Designing a nanobody against SCO1

The target is the SCO1 protein from Burkholderiales: MTSERAGRRRWLGRLLGTAAVAVGGVWLAGCGETKPAFNGIDLTGADYAQGFDLPDQFGQRRTLADFRGKVVVVFFGYTQCPDVCPTSLAELAEAKRLLGADGERLQGIFISVDPERDTPEIMRAYMASFDPTFLALRATPEELPALAKAFKVYYKKVPGSTPTSYTMDHSAGSYVYDTQGRLRLYHRYGSGAQALASDVKRLLDEAR

The starting nanobody, numbered sequentially along its chain: EVQLVESGGGLVQAGGSLRLSCVASGIDANLDFMAWYRQPPGNERDWVATILSSMITYADSVKGRFTVSRDNAKNTLYLQMNSLEPEDTATYYCWDIRKQIWGQGTLVTVSS

Modelled complex:
Amino acid sequence: MTSERAGRRRWLGRLLGTAAVAVGGVWLAGCGETKPAFNGIDLTGADYAQGFDLPDQFGQRRTLADFRGKVVVVFFGYTQCPDVCPTSLAELAEAKRLLGADGERLQGIFISVDPERDTPEIMRAYMASFDPTFLALRATPEELPALAKAFKVYYKKVPGSTPTSYTMDHSAGSYVYDTQGRLRLYHRYGSGAQALASDVKRLLDEAR
Amino acid sequence: EVQLVESGGGLVQAGGSLRLSCVASGIDANLDFMAWYRQPPGNERDWVATILSSMITYADSVKGRFTVSRDNAKNTLYLQMNSLEPEDTATYYCWDIRKQIWGQGTLVTVSS
């Protein structure tokens, strides 16, 4: 009996305190109080695409922990991709530029689905063609299937006219991690640099 | 089989302009995915610009001063360099990203 009466008075005090904030803040709270949706698909709390541990194009092993304090954008592709990968990397570089000074807190990461052709030397030149700060990560051919499954990333070799002219069908979206390395968003291919920059800015502002 | 040859380099005073050409030859020459790089004397190659289809991305140091274009009928990639500074002095290379082929380079010297 005493806990219910004490709970009711605490509830009323909290409700009155909330109502006083809501009466002063009814005009503030009356704005719906839900944050606008991100431009990307919200993946907060998902149990996949949680991280990586892979060498970059300079031979340094990388995890999400290396980028604490930055928003990380992870994209799967390959250097021989005719259109989707270069377009996505150009959009990412433009998003970094749109962020101005905050662009130093955006880390672009490219993970190869074609480790047989994507050597460190080629990946260094390829990434530098878009932004010298972008990193390319490479799993071994043996590691790649498990990595792709953990990210729910599709990839498939499509034969060309010669043994080395094959293309890779693959998922074309990007995974966006906040400054604490938590998966937050999925950006579909073609969503645009402005939409990505806006979402990255919001994630950076959460850390302030 | 595909070869890239740069030309149009030379000596120019600061504030001047040059247009570089990269001519691709060979049966399978394709300029869809190309880059310009430069190597300042005694330094590593630095990225200048990338063109993919109709999309063009520039290094911050050249943005607004340099323009990439191509003429597919002539198999030629161009780099228009305006408002040149002494820091732009370098050997300029074109790179076919899909074929992993570099040109021979053309020297640009910008005098103060």
């Amino acid at each position: 009996m005493t806990s219910e009466r004490a709970g009711r008075r605490r509830w009323l005090g909290r409700l009155l305190g909330t109502a006083a904030v809501a009466v002063g803040g009814v005009w503030l709270a009356g704005c719906g109080e839900t944050k606008p949706a991100f431009n990307g698909i919200d993946l907060t709390g998902a149990d996949y695409a949680q991280g990586f541990d892979l060498p970059d194009q300079f031979g340094q092993r990388r995890t999400l922990a290396d980028f604490r304090g930055k928003v990380v954008v992870v994209f799967f592709g390959y250097t021989q991709c005719p259109d989707v990968c270069p377009t996505s990397l150009a959009e990412l570089a433009e998003a970094k530029r749109l962020l101005g000074a905050d662009g130093e807190r955006l880390q672009g990461i490219f993970i190869s689905v074609d480790p047989e052709r994507d050597t460190p030397e080629i990946m260094r030149a390829y990434m530098a063609s878009f932004d010298p700060t972008f990193l390319a990560l490479r799993a071994t051919p043996e590691e790649l299937p498990a990595l792709a499954k953990a990210f729910k990333v599709y990839y498939k070799k499509v034969p060309g006219s010669t043994p080395t002219s094959y293309t890779m069908d693959h998922s074309a979206g990007s995974y966006v991690y906040d400054t604490q390395g938590r998966l937050r968003l999925y950006h579909r291919y073609g969503s645009g640099a402005q939409a990505l920059a806006s979402d990255v800015k919001r994630l950076l502002d959460e850390a302030r | 089989e595909v070869q890239l040859v740069e030309s149009g380099g030379g000596l120019v005073q600061a504030g001047g302009s040059l247009r570089l050409s990269c001519v691709a030859s060979g049966i399978d020459a394709n300029l869809d995915f190309m880059a310009w790089y430069r190597q300042p004397p005694g330094n590593e190659r630095d990225w200048v610009a990338t063109i993919l289809s109709s999309m063009i991305t520039y290094a911050d140091s050249v943005k607004g001063r340099f323009t990439v274009s191509r003429d597919n009928a002539k198999n030629t990639l161009y780099l228009q360099m305006n408002s040149l500074e002494p820091e732009d002095t370098a050997t300029y290379y074109c790179w076919d990203i899909r074929k992993q082929i570099w040109g021979q380079g053309t020297l640009v010297t910008v005098s103060s």

All structures and outcomes here are computed, with each edit judged from a predicted interface rather than measured.

1. What do F33L/T50Y, in CDR1 and CDR2, do to the starting design? They make it a poorer predicted binder. Neither version has a reliable placement on the target, so contacts cannot explain the difference. The starting design remains the template, the best design so far, on which the next edit is made.

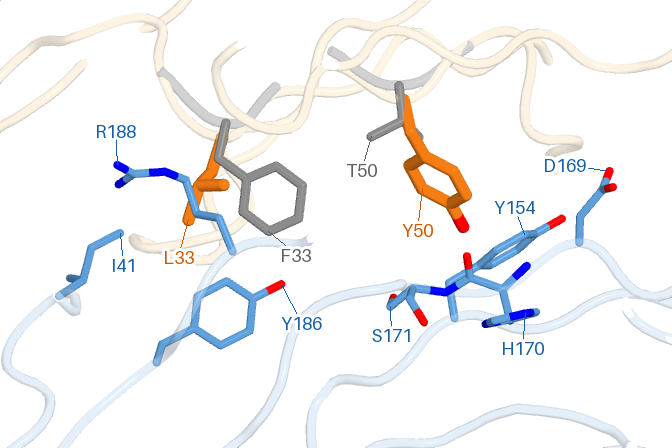
F33L/T50Y, with the old binder overlaid on the new pose, near target Y154, H170 and Y186; old side chains are gray, new ones orange and target residues blue. The close-ups each come from a single predicted structure, whose polar contacts are dashed; a bond that most other predictions lack is treated as absent in the text.

2. How does S53K in CDR2 fare? The variant is a better predicted binder. A credible pose emerges, with the new lysine just reaching the target's D83. Opposite charges may help orient the binder, though so light a contact is only a partial explanation. K53 joins the template.

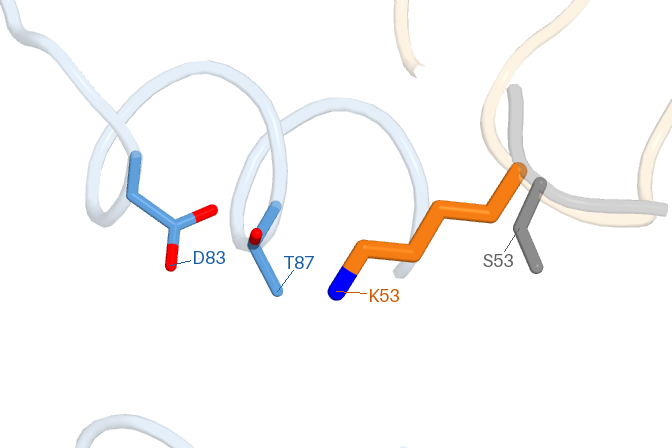
S53K, with the old binder overlaid on the new pose, beside target D83 and T87.

3. What comes of W95L in CDR3? Predicted binding is about the same. Tryptophan rests against target A125 and Y126, whereas leucine only grazes S129. Other contacts come and go, and gains such as a salt bridge from binder K53 to target D83 may offset the losses. The template keeps W95.

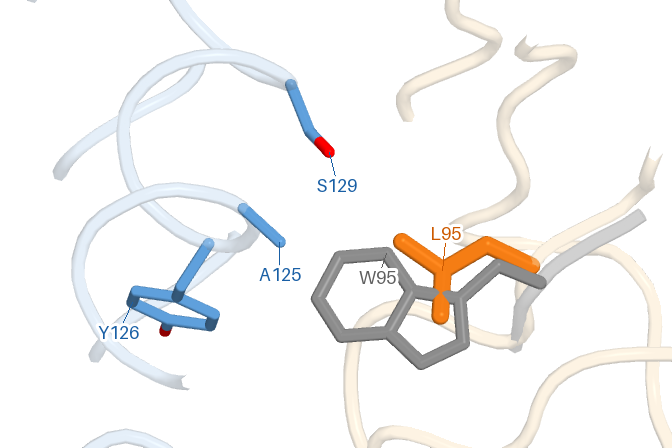
W95L with target A125, Y126 and S129.

4. Does R98Y in CDR3 help or hurt? It gives a poorer predicted binder. Arginine hydrogen-bonds to the backbone of target P82 and lies against P82 and P86; with tyrosine, the pose becomes uncertain. A rigid ring may fit this spot less well than a flexible chain. R98 stays.

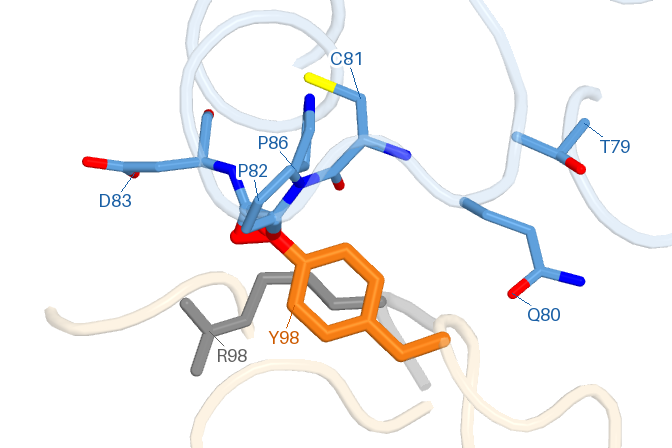
R98Y beside the target's T79 to D83 loop and P86.

5. What happens with W95R? The result is a far poorer predicted binder. Tryptophan's contacts with target A125 and Y126 give way to no dependable pose at all. Since leucine is tolerated here, the likely problem is burying a charge against an uncharged surface. The edit is dropped.

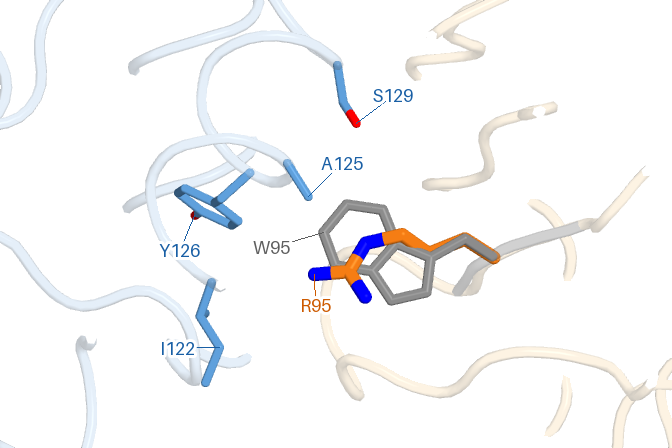
W95R overlaid on the template's pose, with target I122, A125, Y126 and S129.

6. And W95Y? This one is a better predicted binder. Tyrosine keeps the contact with target A125 but not Y126, while binder Y37 trades packing on A125 for a hydrogen bond to the backbone of target S129. Leucine also allows that bond without an overall gain, so the smaller aromatic ring may itself fit better. Y95 is carried forward.

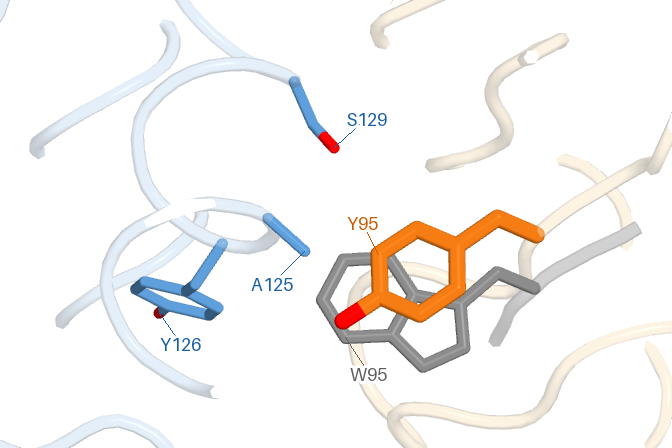
W95Y with target A125, Y126 and S129.

7. What is the effect of I97M in CDR3? The design becomes a far poorer predicted binder. Isoleucine sits against target Y126, S129 and F130, but with methionine the binder has no settled placement. Both are hydrophobic, which suggests that isoleucine's compact, branched shape matters. The template retains I97.

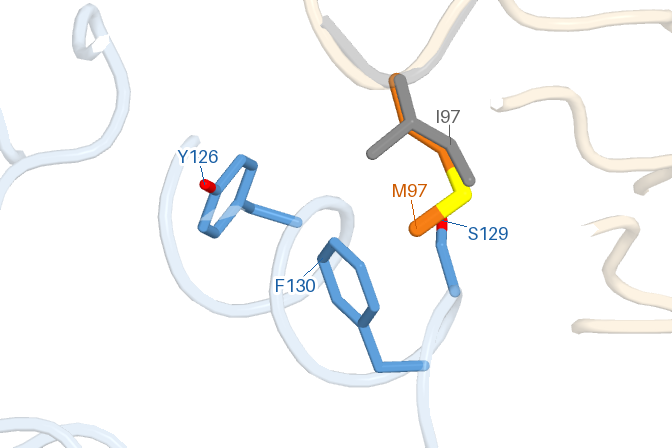
I97M overlaid on the template's pose, with target Y126, S129 and F130.

8. Where does L52F in CDR2 lead? To a better predicted binder. Leucine touches target A90 and F130, while phenylalanine lies on P86 and T87. Binder F33 gains target Y126 and F130, binder I97 loses F130, and binder R98 adds a hydrogen bond to the backbone of target C81. The gain plausibly reflects this wider repacking. F52 enters the template.

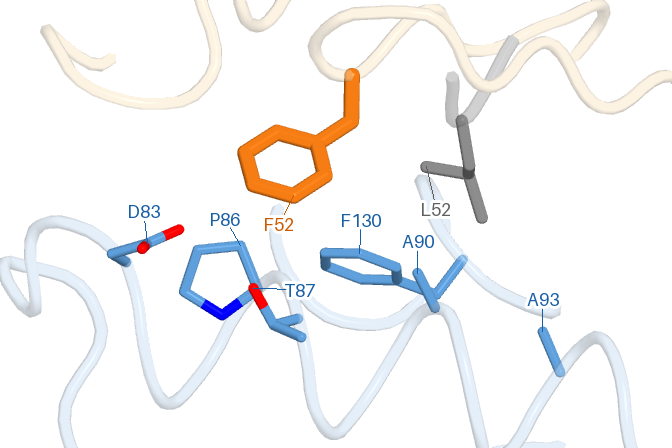
L52F with target D83, P86, T87, A90, A93 and F130.

9. What does R98S do? It leaves predicted binding essentially unchanged. Arginine packs against target P82 and hydrogen-bonds to the backbone of C81 and P82, whereas serine only brushes Q80. Those contacts appear dispensable, so the earlier result with tyrosine may reflect an awkward ring more than a missing arginine. The template keeps R98.

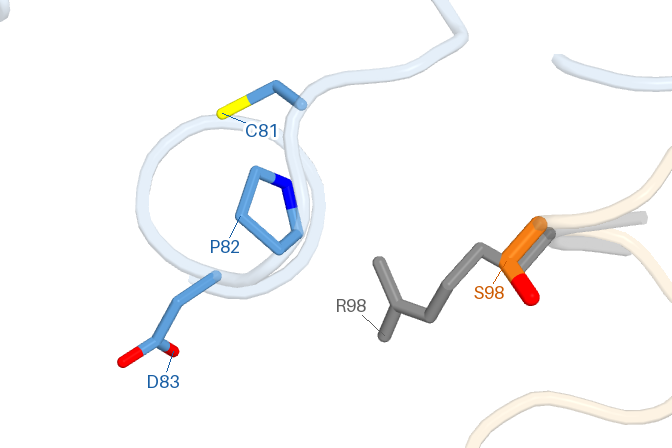
R98S with target C81, P82 and D83.

10. How do S54G/I97V, in CDR2 and CDR3, compare with the template? Together they yield a poorer predicted binder. Neither residue at 54 makes lasting contact, and valine touches target Y126 and S129 as isoleucine does. Binder R98 loses its bond to target C81. A looser loop or a smaller side chain could be responsible, but the edits cannot be separated. Neither is kept.

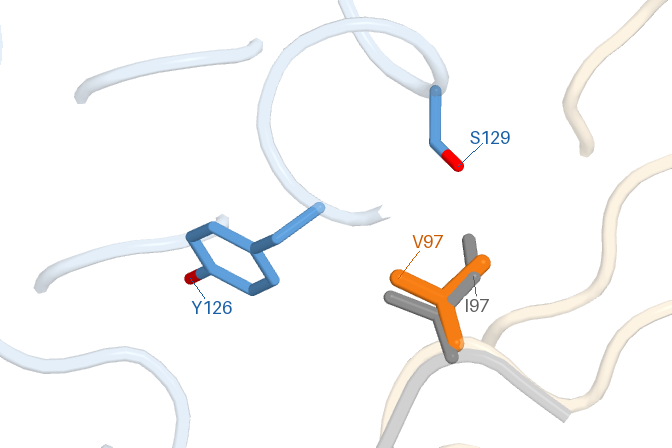
I97V with target Y126 and S129.

11. What about I97F? It produces a far poorer predicted binder. Phenylalanine still meets target Y126 and S129, but binder Y37 and W47 lose their hydrogen bonds to S129. New contacts, including binder T50 against target S129, do not compensate. The larger ring probably shifts the framework away from its partner. I97 remains.

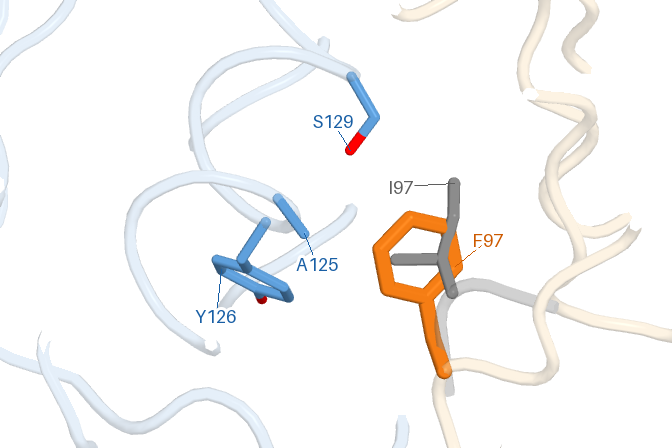
I97F with target A125, Y126 and S129.

12. How does the design respond to F33E in CDR1? It is a far poorer predicted binder. Phenylalanine nestles among target P86, Y126 and F130, while glutamate makes no consistent contact. Binder F52 and I97 pick up some packing, but a charged side chain seems ill suited to this hydrophobic patch. F33 stays.

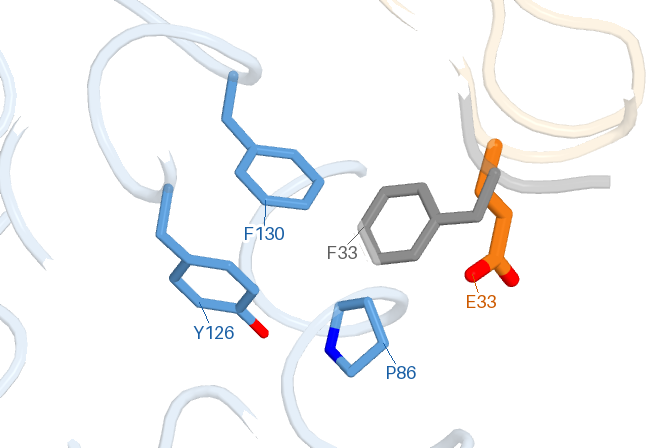
F33E with target P86, Y126 and F130.

13. Does M55S in CDR2 change anything? Predicted binding holds about level. Methionine leans on target A90 and serine has no regular partner, so that packing seems to contribute little. M55 remains in the template.

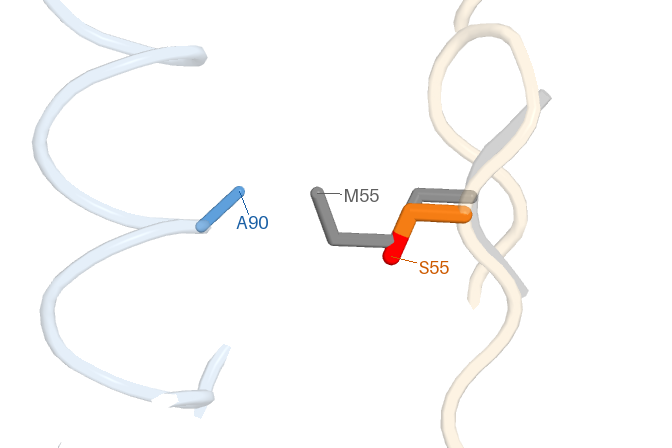
M55S with target A90.

14. What follows from A35K in CDR1? A far poorer predicted binder results. Alanine only skims target S129; lysine presses against it and hydrogen-bonds to its backbone, but the binder adopts a different pose. The original arrangement probably lacks room for a long, charged side chain. A35 is retained.

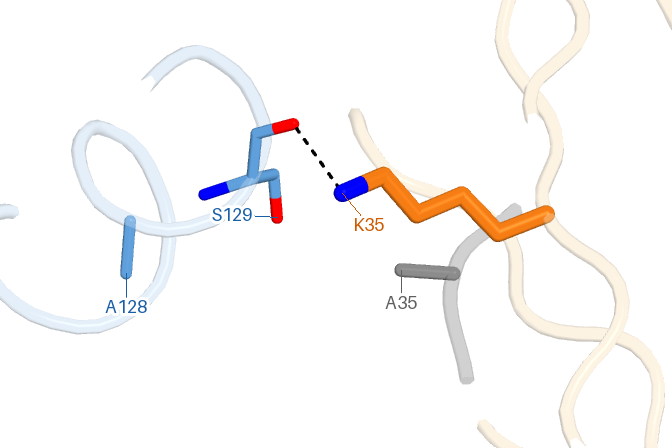
A35K with target A128 and S129.

15. How does F33Y turn out? It makes a far poorer predicted binder. Of phenylalanine's target partners, tyrosine keeps P86 and loses Y126 and F130. Binder W47, R98 and Q100 also lose contacts, although F52 gains target A90. As with glutamate, a polar group seems unwelcome here, even a single added hydroxyl. The template keeps F33.

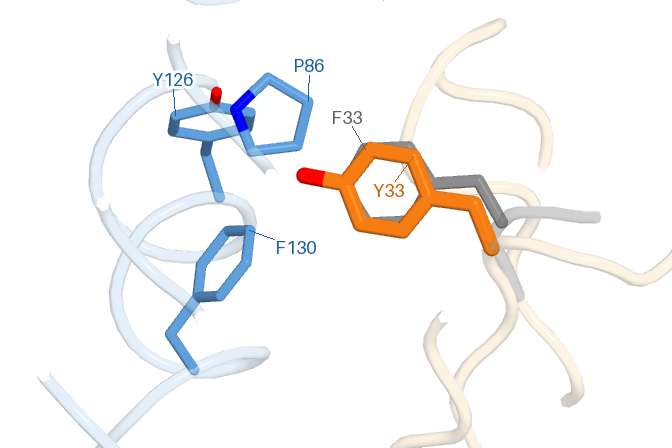
F33Y with target P86, Y126 and F130.

16. What do M55R/T57L in CDR2 bring? The pair gives a far better predicted binder. Arginine replaces methionine's contact with target A90 with salt bridges to E91 and E94. Leucine settles against target A90, A93 and F130, where threonine had no steady partner. Binder Q100 loses a hydrogen bond to target T79. Charge pairing and hydrophobic packing may both contribute, though this trial cannot divide the credit. Both edits join the template.

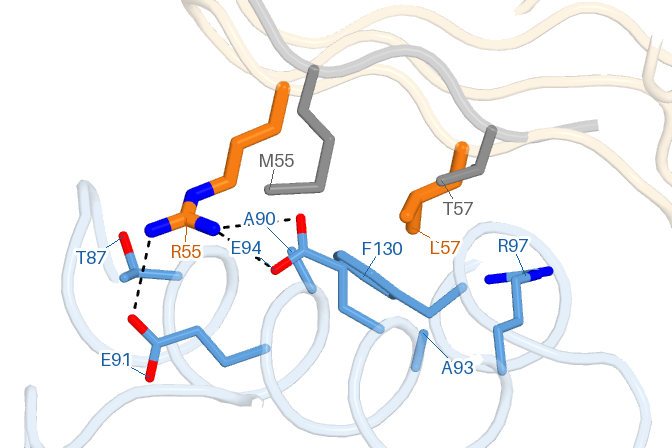
M55R/T57L with target T87, A90, E91, A93, E94, R97 and F130.

17. What is the result of L57N? The variant is a far poorer predicted binder. Asparagine hydrogen-bonds to the target's R97 but gives up leucine's packing on A90, A93 and F130. With R55 present in both designs, this shows that position 57 matters in its own right, probably by covering a hydrophobic surface. L57 stays.

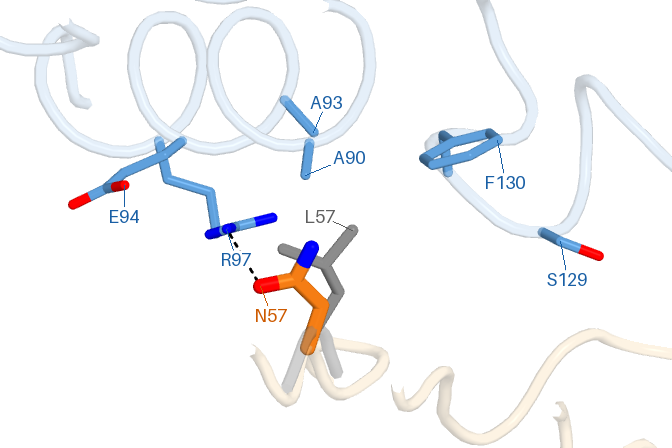
L57N with target A90, A93, E94, R97, S129 and F130.

The best design overall comes from trial 16 and carries L52F/S53K/M55R/T57L/W95Y. It is a far better predicted binder than the start, with a confidently modelled interface.

Its sequence is: EVQLVESGGGLVQAGGSLRLSCVASGIDANLDFMAWYRQPPGNERDWVATIFKSRILYADSVKGRFTVSRDNAKNTLYLQMNSLEPEDTATYYCYDIRKQIWGQGTLVTVSS

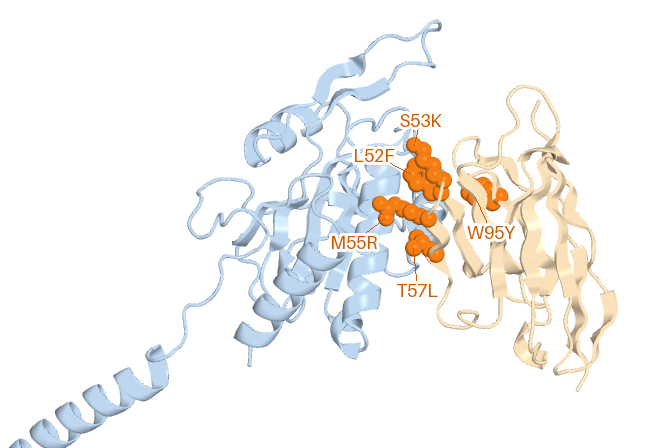
The whole final complex, with the target pale blue, the binder pale orange and side chains that differ from the start as orange spheres.

On this target, the predictions favor closely fitted hydrophobic side chains at the center of the interface. Binder position 33 does best with phenylalanine, against target P86, Y126 and F130, and position 57 with leucine, against target A90, A93 and F130. Position 97 favors isoleucine on target Y126 and S129, position 95 tyrosine on target A125, and position 52 phenylalanine on target P86 and D83.

Around this center, the preferred design pairs positive charges with the target's acidic residues: binder K53 with D83, and binder R55 with E91 and E94, although R55 is never tested alone. Binder framework residues Y37, W47 and T50 all hydrogen-bond to the backbone of target S129, an arrangement that appears worth preserving. Binder position 98 is more forgiving, accepting arginine or serine.

The predictions argue against polar replacements at binder positions 33 and 57, arginine at 95, lysine in place of the small A35, methionine or phenylalanine at 97, and tyrosine at 98. A new hydrogen bond is not expected to pay off when it costs hydrophobic packing or disturbs the pose.